# An antibody Fv against a charged helix of an ABM domain

An arginine stood at the centre of this site, on a helix it shared with a second arginine and two glutamates. The target was an ABM domain-containing protein from Acetobacteraceae, and the binder was an antibody Fv. All structures and binding outcomes here were computed, and none was measured.

Target sequence: MYVVIRRYAAGAKAEEVARRVGEGLVPVLRDLPGFRAYYAFVGEDGRPVSVSIVTSRSTALAANERAREWVVANMADLVPDPPEVVMGTMLVDAATFGEEAAEKEQDGHSPAPWADSGI

Starting design: VH: QVQLQQSGAELARPGASVKLSCKASGYTFTSYFMNWVKQRTGQGLEWIGEIVPSKDRTYYNEKFKGKATLTADKSSSTAYMQLSSLTSEDSAVYFCTRSSAADSSDLDYFKYWGQGTLVTVSA VL: QAVVTQESALTTSPGETVTLTCRSSTGTENTFMSANWVQEKPDHLFTGLIGGTDIRLPGVPARFSGSLIGDKAALTITGAQTEDEAIYFCALTLWKGYVFGGGTKLTVL

Structure prediction before any mutation:
């Protein structure tokens, strides 16, 4: 698993930027082989941030290209500067902690439709 | 099969303008970006600019602002580049080449090129 | 404005491994989003080989690979063939736009 954090410059419309990215870019990223998760928020410093969880470094690079292409086409005037990008191998997998069905194998295992119940 | 068919050679005088065309076929024109590239003899390649046909957005290399104007006609799947106020420095071969948009069916990084259009500017 | 530097020429032999490099400099720092590699054969026959730094484009022979080596982008040809004699351009992706290098002429003898 691989993590990509993109942190954009602060701006007057940071919350709108983050929302539009979440609504418009997410469908594009979900079509990438190896897409797992995406989060967008505005930091307390006013900077829009996106987090992508993907299966490999190759998918992370493709996700960066898709994100750039989307911003160029849709909101280049609101996002004139490149993001600061932090990428790395996931050392702690929170989805693993949400998968209690596998841990309960001995506790009267049943189909845990709840592979998603780690909420 | 992706093809980029460019217009024929241009002979122009200094101070004139020319308009080059690049007709795309074999793919959805509005799902990709179109780029223009200049090649002069003994020089490398120079990126001129990019047009986003689906949004009518253009981006230029600073060197070519005021020199080049990119447009597209979605109904004919054709990209255009107009070069204005021509000088001998504009004599070159000009290429169109495709790049990916976010909603492209695949990632494309200058895979496909037009055959080039020779522009000659002479007094 | 970024300047992209490539070797002007390289010579190799059939079956050898050769690596072409591409570096950007902008003021005091090298920055680019990704690197792309394009082959030019005689009569302006251009085709893309590598995009997104290490993605081999459809139909490109497996002997071509892209990578990063330090602050440089690299194109490696593993087992060069005589038909690989060409000019190879690097195109660095910026946030808005591209910068091409001067090209590397590869001779295969």
């Amino acid at each position: 698993m691989y993590v990509v954090i993109r942190r954009y410059a602060a701006g007057a419309k940071a919350e709108e930027v983050a929302r539009r990215v979440g609504e418009g870019l997410v469908p594009v990223l979900r079509d990438l082989p190896g897409f797992r998760a995406y989060y967008a928020f505005v930091g307390e410093d006013g900077r829009p941030v996106s987090v992508s969880i993907v299966t490999s470094r190759s998918t992370a690079l493709a996700a960066n290209e898709r994100a750039r292409e989307w911003v160029v086409a849709n909101m280049a005037d609101l996002v004139p500067d490149p993001p600061e990008v932090v990428m790395g191998t996931m050392l702690v997998d929170a989805a693993t902690f949400g998968e209690e069905a596998a841990e309960k194998e001995q506790d009267g295992h049943s189909p845990a439709p709840w592979a998603d119940s780690g909420i | 099969q992706v093809q980029l068919q460019q217009s024929g050679a241009e002979l122009a005088r200094p101070g004139a303008s020319v308009k080059l065309s690049c007709k795309a076929s074999g793919y959805t024109f509005t799902s990709y970006f179109m780029n223009w590239v200049k090649q002069r003899t003994g020089q490398g390649l120079e990126w001129i600019g990019e047009i986003v046909p689906s949004k009518d957005r253009t981006y230029y290399n600073e060197k070519f602002k005021g020199k080049a104007t990119l447009t597209a006609d979605k109904s004919s799947s054709t990209a255009y580049m107009q070069l204005s106020s021509l000088t001998s420095e504009d004599s070159a071969v000009y290429f169109c080449t495709r790049s990916s948009a976010a909603d492209s069916s695949d990632l494309d990084y200058f895979k496909y090129w037009g055959q080039g259009t020779l522009v000659t500017v002479s007094a | 404005q970024a300047v992209v530097t490539q070797e002007s020429a390289l010579t190799t032999s059939p079956g050898e491994t050769v690596t072409l490099t591409c570096r950007s400099s902008t003021g005091t720092e090298n920055t680019f989003m990704s690197a792309n590699w394009v082959q030019e054969k005689p009569d302006h026959l251009f085709t893309g080989l590598i995009g997104g730094t290490d993605i081999r484009l459809p139909g490109v022979p497996a002997r071509f690979s892209g990578s990063l080596i330090g602050d440089k982008a690299a194109l490696t040809i593993t087992g060069a063939q005589t038909e690989d004699e060409a000019i190879y351009f690097c195109a660095l992706t910026l946030w808005k736009g591209y910068v091409f290098g001067g090209g590397t002429k590869l001779t295969v003898l």

Numbering runs sequentially along each chain. Binder residues are marked VH or VL, and unmarked residues belong to the target.

The central arginine, R68, met CDR-L3, where VL W95 also lay against Y8, V71 and the loop from D81 to P83. CDR-H3 covered E65, R66 and E69, while CDR-H2 reached V72 and A73. Each variant was built on and compared with the best design so far, called the reference.

## VH A102G and VL G52E/K96Q

VH A102 rested against V28, E69 and W70, VL G52 grazed L61 and E65, and VL K96 lay on P80. Predicted binding was essentially unchanged, and the starting design remained the reference.

In a shifted pose, the glycine kept little contact and the glutamine moved to P82. VL E52 formed a salt bridge with R66 but sat near the like charges of E65 and E69. Gains and losses may have cancelled.

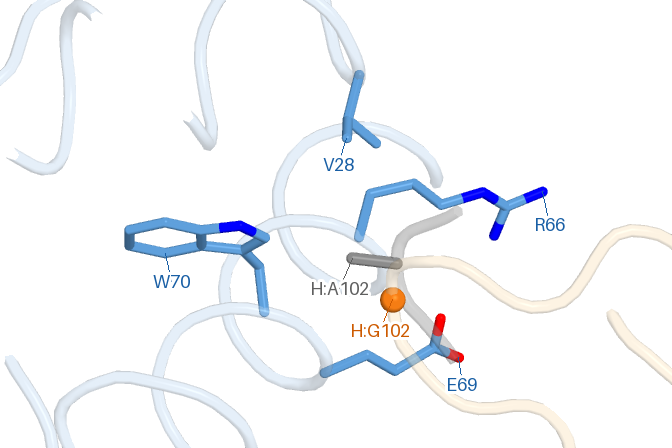
VH A102G is shown with target V28, R66, E69 and W70, with the old side chain gray, the new one orange and target residues blue. These views use one predicted model apiece and draw its polar contacts as dashes; the description keeps to bonds found in a majority of the models.

## VH F33S/S100P and VL Y98M

VH F33 covered E69 and A73, VH S100 brushed R66 and E69, and VL Y98 hydrogen-bonded to R68. The variant was expected to be a weaker binder.

Neither VH S33 nor VL M98 held a steady contact, and the proline only skimmed R66. The pose moved and CDR-H2 lost contacts at V72 and A73, plausibly because the aromatic side chains had helped position the Fv.

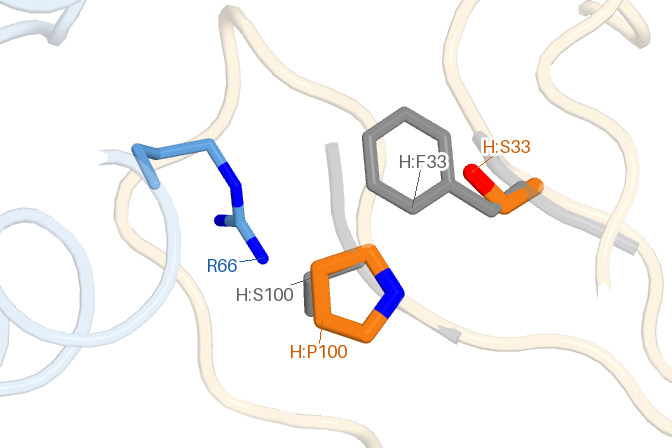
VH F33S/S100P is shown near target R66, with the old binder laid onto the new pose.

## VH L107F and VL T31Q

VH L107 lay against A62 and R66, whereas VL T31 had no lasting contact. These changes were predicted to improve binding, and the variant became the reference.

The phenylalanine kept the leucine's partners and also reached L32, while the glutamine stayed clear of the target. Extra nonpolar contact was the likelier explanation, although the changes were not separated.

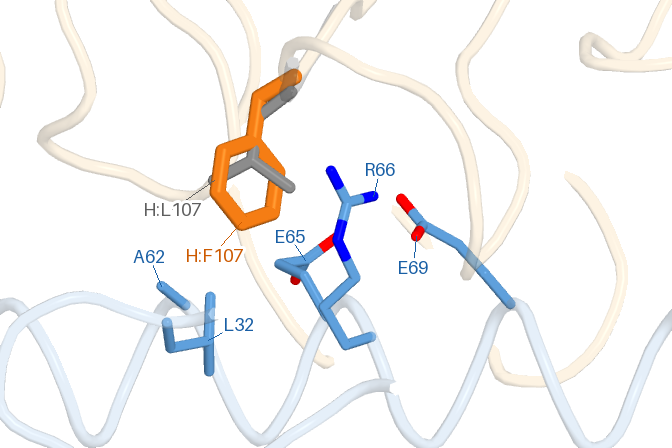
VH L107F is shown with target L32, A62, E65, R66 and E69.

## VH A102I/S105A

VH A102 sat against E69 and W70, its backbone hydrogen-bonded to R66 and E69. VH S105 made no steady contact. A much weaker binder was expected, and the pair was dropped.

Neither new residue engaged the target, and VH F33 lost V72 and A73. A branched side chain was probably too bulky where the loop's backbone approached the helix so closely.

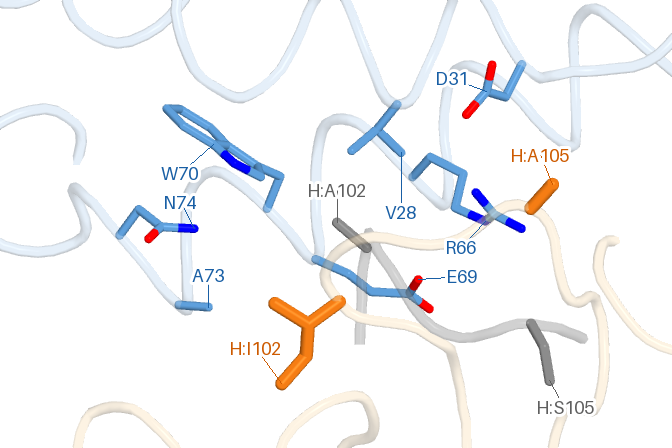
VH A102I/S105A is shown with target residues including V28, R66, E69 and W70.

## VH S100V and VL L94M/G97L

In the reference, VH S100 hydrogen-bonded to E69, while VL L94 and VL G97 lay at the fringe of R68. The changes were predicted to impair binding severely.

Valine, lacking a hydroxyl, could not keep the bond to E69, and VH A102 lost its backbone bond to R66. Both new VL residues were out of steady contact, though replacing a glycine may also have strained CDR-L3.

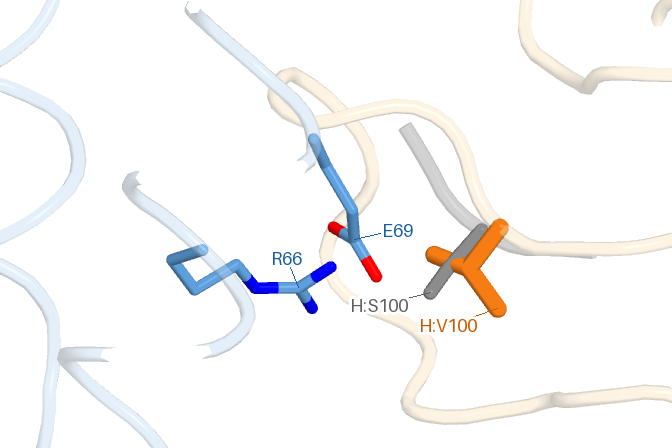
VH S100V is shown with target R66 and E69.

## VH S100E and VL W95E

VH S100 bonded to E69. VL W95 spread across Y8, R68, V71 and the loop from V79 to P83, hydrogen-bonding to that loop's backbone. The variant was expected to bind far more weakly.

No reliable pose emerged, so its contacts were unknown. Losing the broad indole ring and placing an acid beside E69 were both plausible causes.

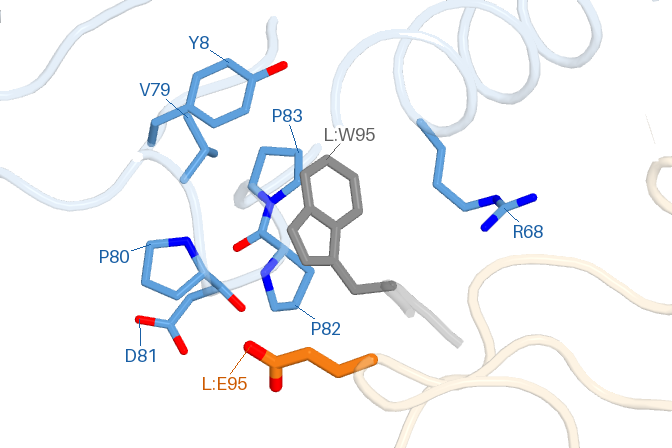
VL W95E is shown with target Y8, R68 and V79 to P83, with the variant laid onto the earlier design's pose.

## VH F33L and VL S34T/L94Q

VH F33 covered E69, V72 and A73, VL S34 hydrogen-bonded to E65, and VL L94 grazed R68. Together the changes were predicted to impair binding.

The pose shifted, leaving the leucine with only a glancing contact at R66. The threonine lost the bond to E65, and the glutamine remained marginal. As with serine earlier, the shift suggested that VH position 33 needed a ring to seat the Fv on the helix.

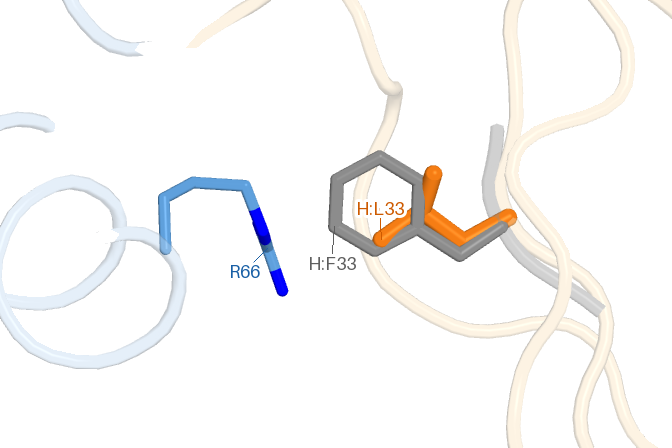
VH F33L is shown near target R66, with the old binder laid onto the new pose.

## VH S100D and VL S34D/L94F

VH S100 and VL S34 hydrogen-bonded to E69 and E65 respectively, and VL L94 was peripheral to R68. The outcome was a much weaker predicted binder.

The complex could not be modelled with confidence. Each aspartate replaced a hydroxyl that had faced a target carboxylate, so repulsion was a reasonable inference.

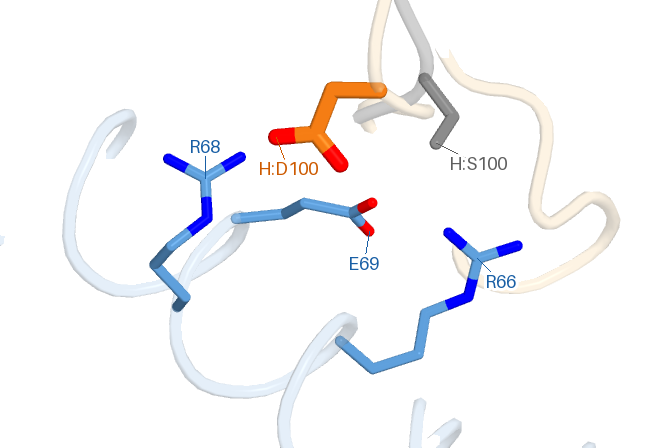
VH S100D is shown with target R66, R68 and E69, with the variant laid onto the earlier design's pose.

## VH S100A/Y109G and VL N30D

VH S100 and VH Y109 both hydrogen-bonded to E69, while VL N30 made no steady contact. This combination was predicted to impair binding greatly.

Again no dependable pose was found. Removing both hydroxyls probably deprived E69 of partners, and the glycine may have loosened CDR-H3.

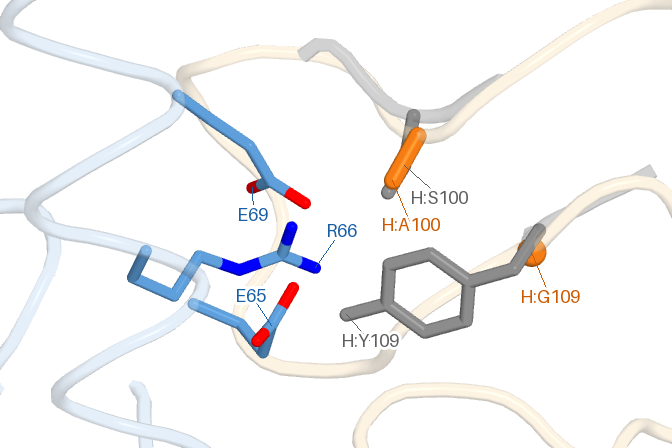
VH S100A/Y109G is shown with target E65, R66 and E69, with the variant laid onto the earlier design's pose.

## VH F107L/Y109R and VL G52I

VH F107 touched L32, A62 and R66, VH Y109 bonded to E69, and VL G52 scarcely reached L61 and E65. The variant was expected to be a stronger binder and became the reference.

The arginine formed salt bridges with E65 and E69, despite lying near R68, and the isoleucine settled against L61 and E65. Charge pairing and added packing apparently outweighed the restored leucine's loss of L32 and the loss of the VL S34 bond to E65.

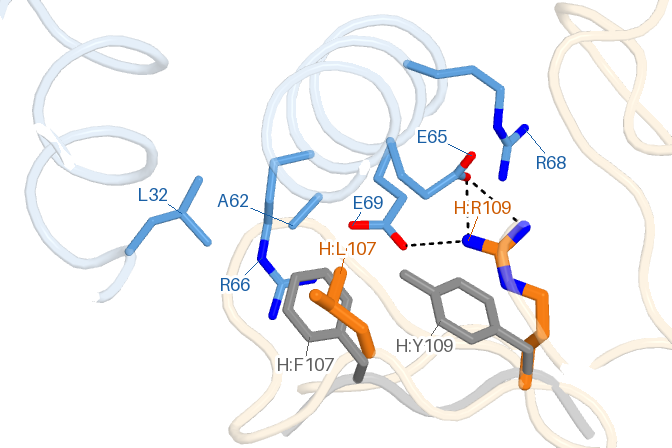
VH F107L/Y109R is shown with target L32, A62, E65, R66, R68 and E69.

## VH K55W and VL L94W

VH K55 rested on A73, and VL L94 brushed R68. The two tryptophans were predicted to impair binding substantially and were not kept.

VH W55 retained A73 and added hydrogen bonds to its backbone and to N74, while VL W94 remained peripheral. VH R57 lost its bond to A73, and VH R109 its packing on E65. These modest differences did not explain so large a decline.

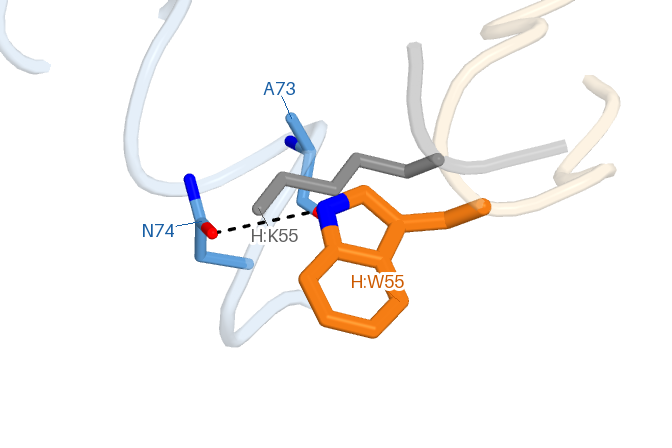
VH K55W is shown with target A73 and N74.

## VH V52I/R57I and VL D54E

VH V52 and VH R57 both lay on A73, the arginine also bonding to its backbone. VL D54 only skirted target R57 and L61. The changes were predicted to improve binding, making this variant the reference.

VH I52 extended to V72, and VH I57 kept the A73 contact without the hydrogen bond. VL E54 lay against L61 and formed a salt bridge with target R57. Slightly longer side chains at VH 52 and VL 54 seemed to close gaps, though no change was tested alone.

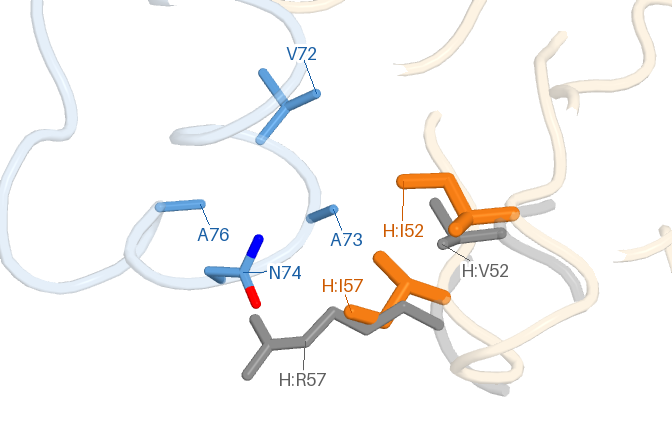
VH V52I/R57I is shown with target V72, A73, N74 and A76.

## VH A102I and VL W95K

VH A102 nestled against V28, E69 and W70, and VL W95 bridged Y8, R68, V71 and the proline-rich loop. The variant was expected to be a far weaker binder.

The pose moved, the isoleucine made only glancing contacts, and the lysine merely grazed P82. Crowding at one position and loss of a flat ring at the other would fit the earlier variants at both.

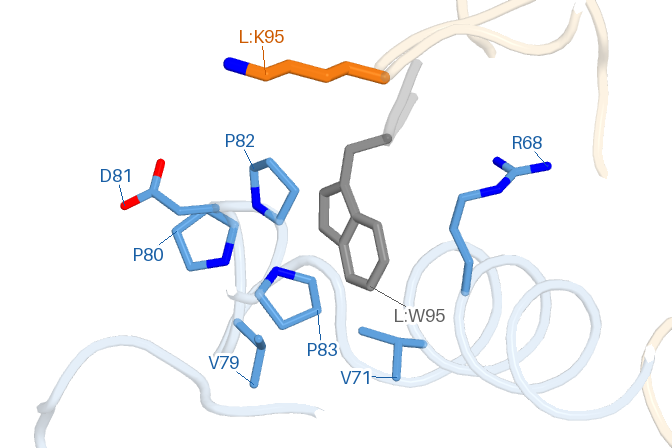
VL W95K is shown with target R68, V71 and V79 to P83.

## VH S100E/A101E and VL M33D

VH S100 bonded to E69, the backbone of VH A101 bonded to R66, and VL M33 lightly touched R68, P82 and P83. The three acids were predicted to impair binding sharply.

VH E101 kept the backbone bond, and VL D33 lost contact. VH E100 pressed against E69, and the nearby VH A102 lost its backbone bond to that residue, consistent with repulsion between carboxylates.

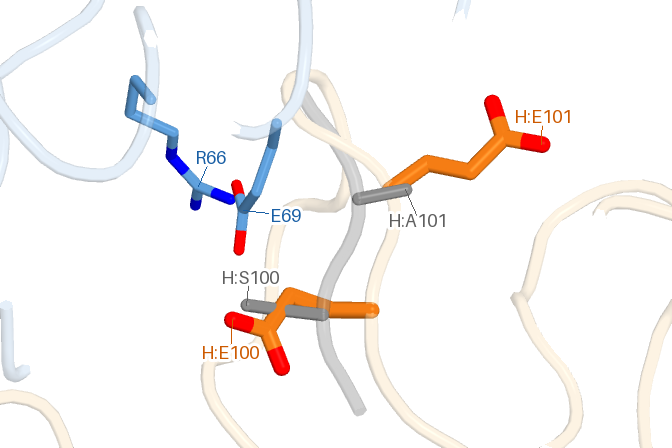
VH S100E/A101E is shown with target R66 and E69.

## VH S104Q/L107E and VL S34K

VH S104 hydrogen-bonded to R66 through both backbone and side chain, VH L107 covered A62, E65 and R66, and VL S34 grazed E65. A far weaker binder was expected, and the reference stood.

The glutamine lost the bonds to R66. VH E107 paired with R66 but approached E69, while VL K34 paired with E65 but approached R68. These mixed interactions probably could not repay the lost packing and hydrogen bonds.

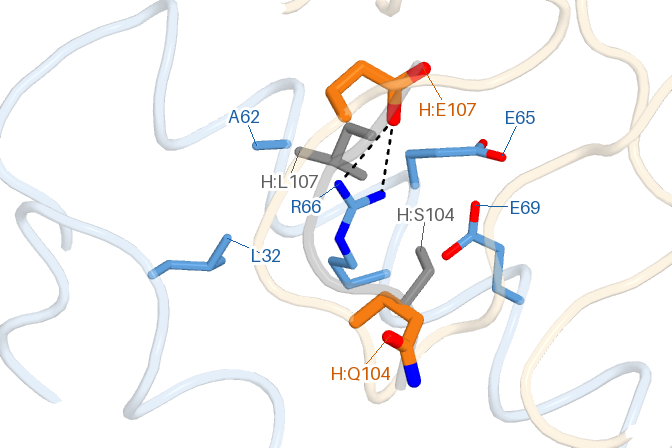
VH S104Q/L107E is shown with target L32, A62, E65, R66 and E69.

## What the target wanted

The best design carried VH V52I/R57I/Y109R and VL T31Q/G52I/D54E. It had a confidently modelled interface and was expected to be a much stronger binder than the start.

Final design: VH: QVQLQQSGAELARPGASVKLSCKASGYTFTSYFMNWVKQRTGQGLEWIGEIIPSKDITYYNEKFKGKATLTADKSSSTAYMQLSSLTSEDSAVYFCTRSSAADSSDLDRFKYWGQGTLVTVSA VL: QAVVTQESALTTSPGETVTLTCRSSTGTENQFMSANWVQEKPDHLFTGLIGITEIRLPGVPARFSGSLIGDKAALTITGAQTEDEAIYFCALTLWKGYVFGGGTKLTVL

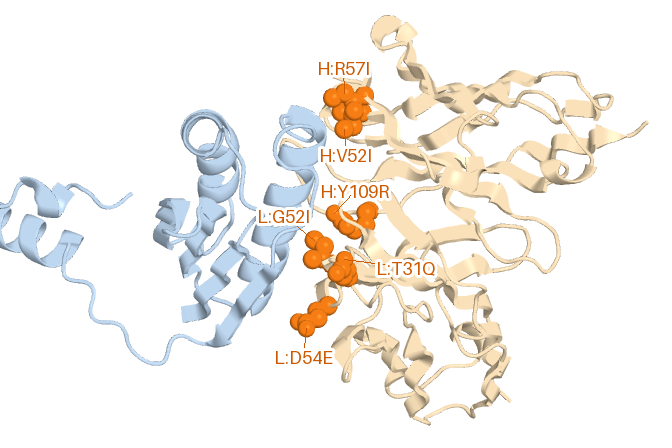
The final complex is shown with the target pale blue, the binder pale orange and side chains that differ from the start as orange spheres.

Since changes came in groups, individual preferences remained inferences. The predictions favored tryptophan at VL 95, between R68 and the proline-rich loop, and aromatic rings at VH 33 and VL 98. They favored small residues at VH 100, 102 and 104, where serine hydroxyls and the CDR-H3 backbone could bond to R66 and E69.

Nonpolar side chains suited VH 52 and 57 near V72 and A73, VL 52 beside L61, and VH 107 over A62. Charge was favored at VH R109, bridging E65 and E69, and at VL E54, reaching target R57.

The predictions argued against acids facing E65 or E69, bulk at VH 102, and removal of the interface's central rings. On this helix of closely spaced opposite charges, a new salt bridge was not enough to ensure stronger predicted binding, particularly when packing or hydrogen bonds were given up for it.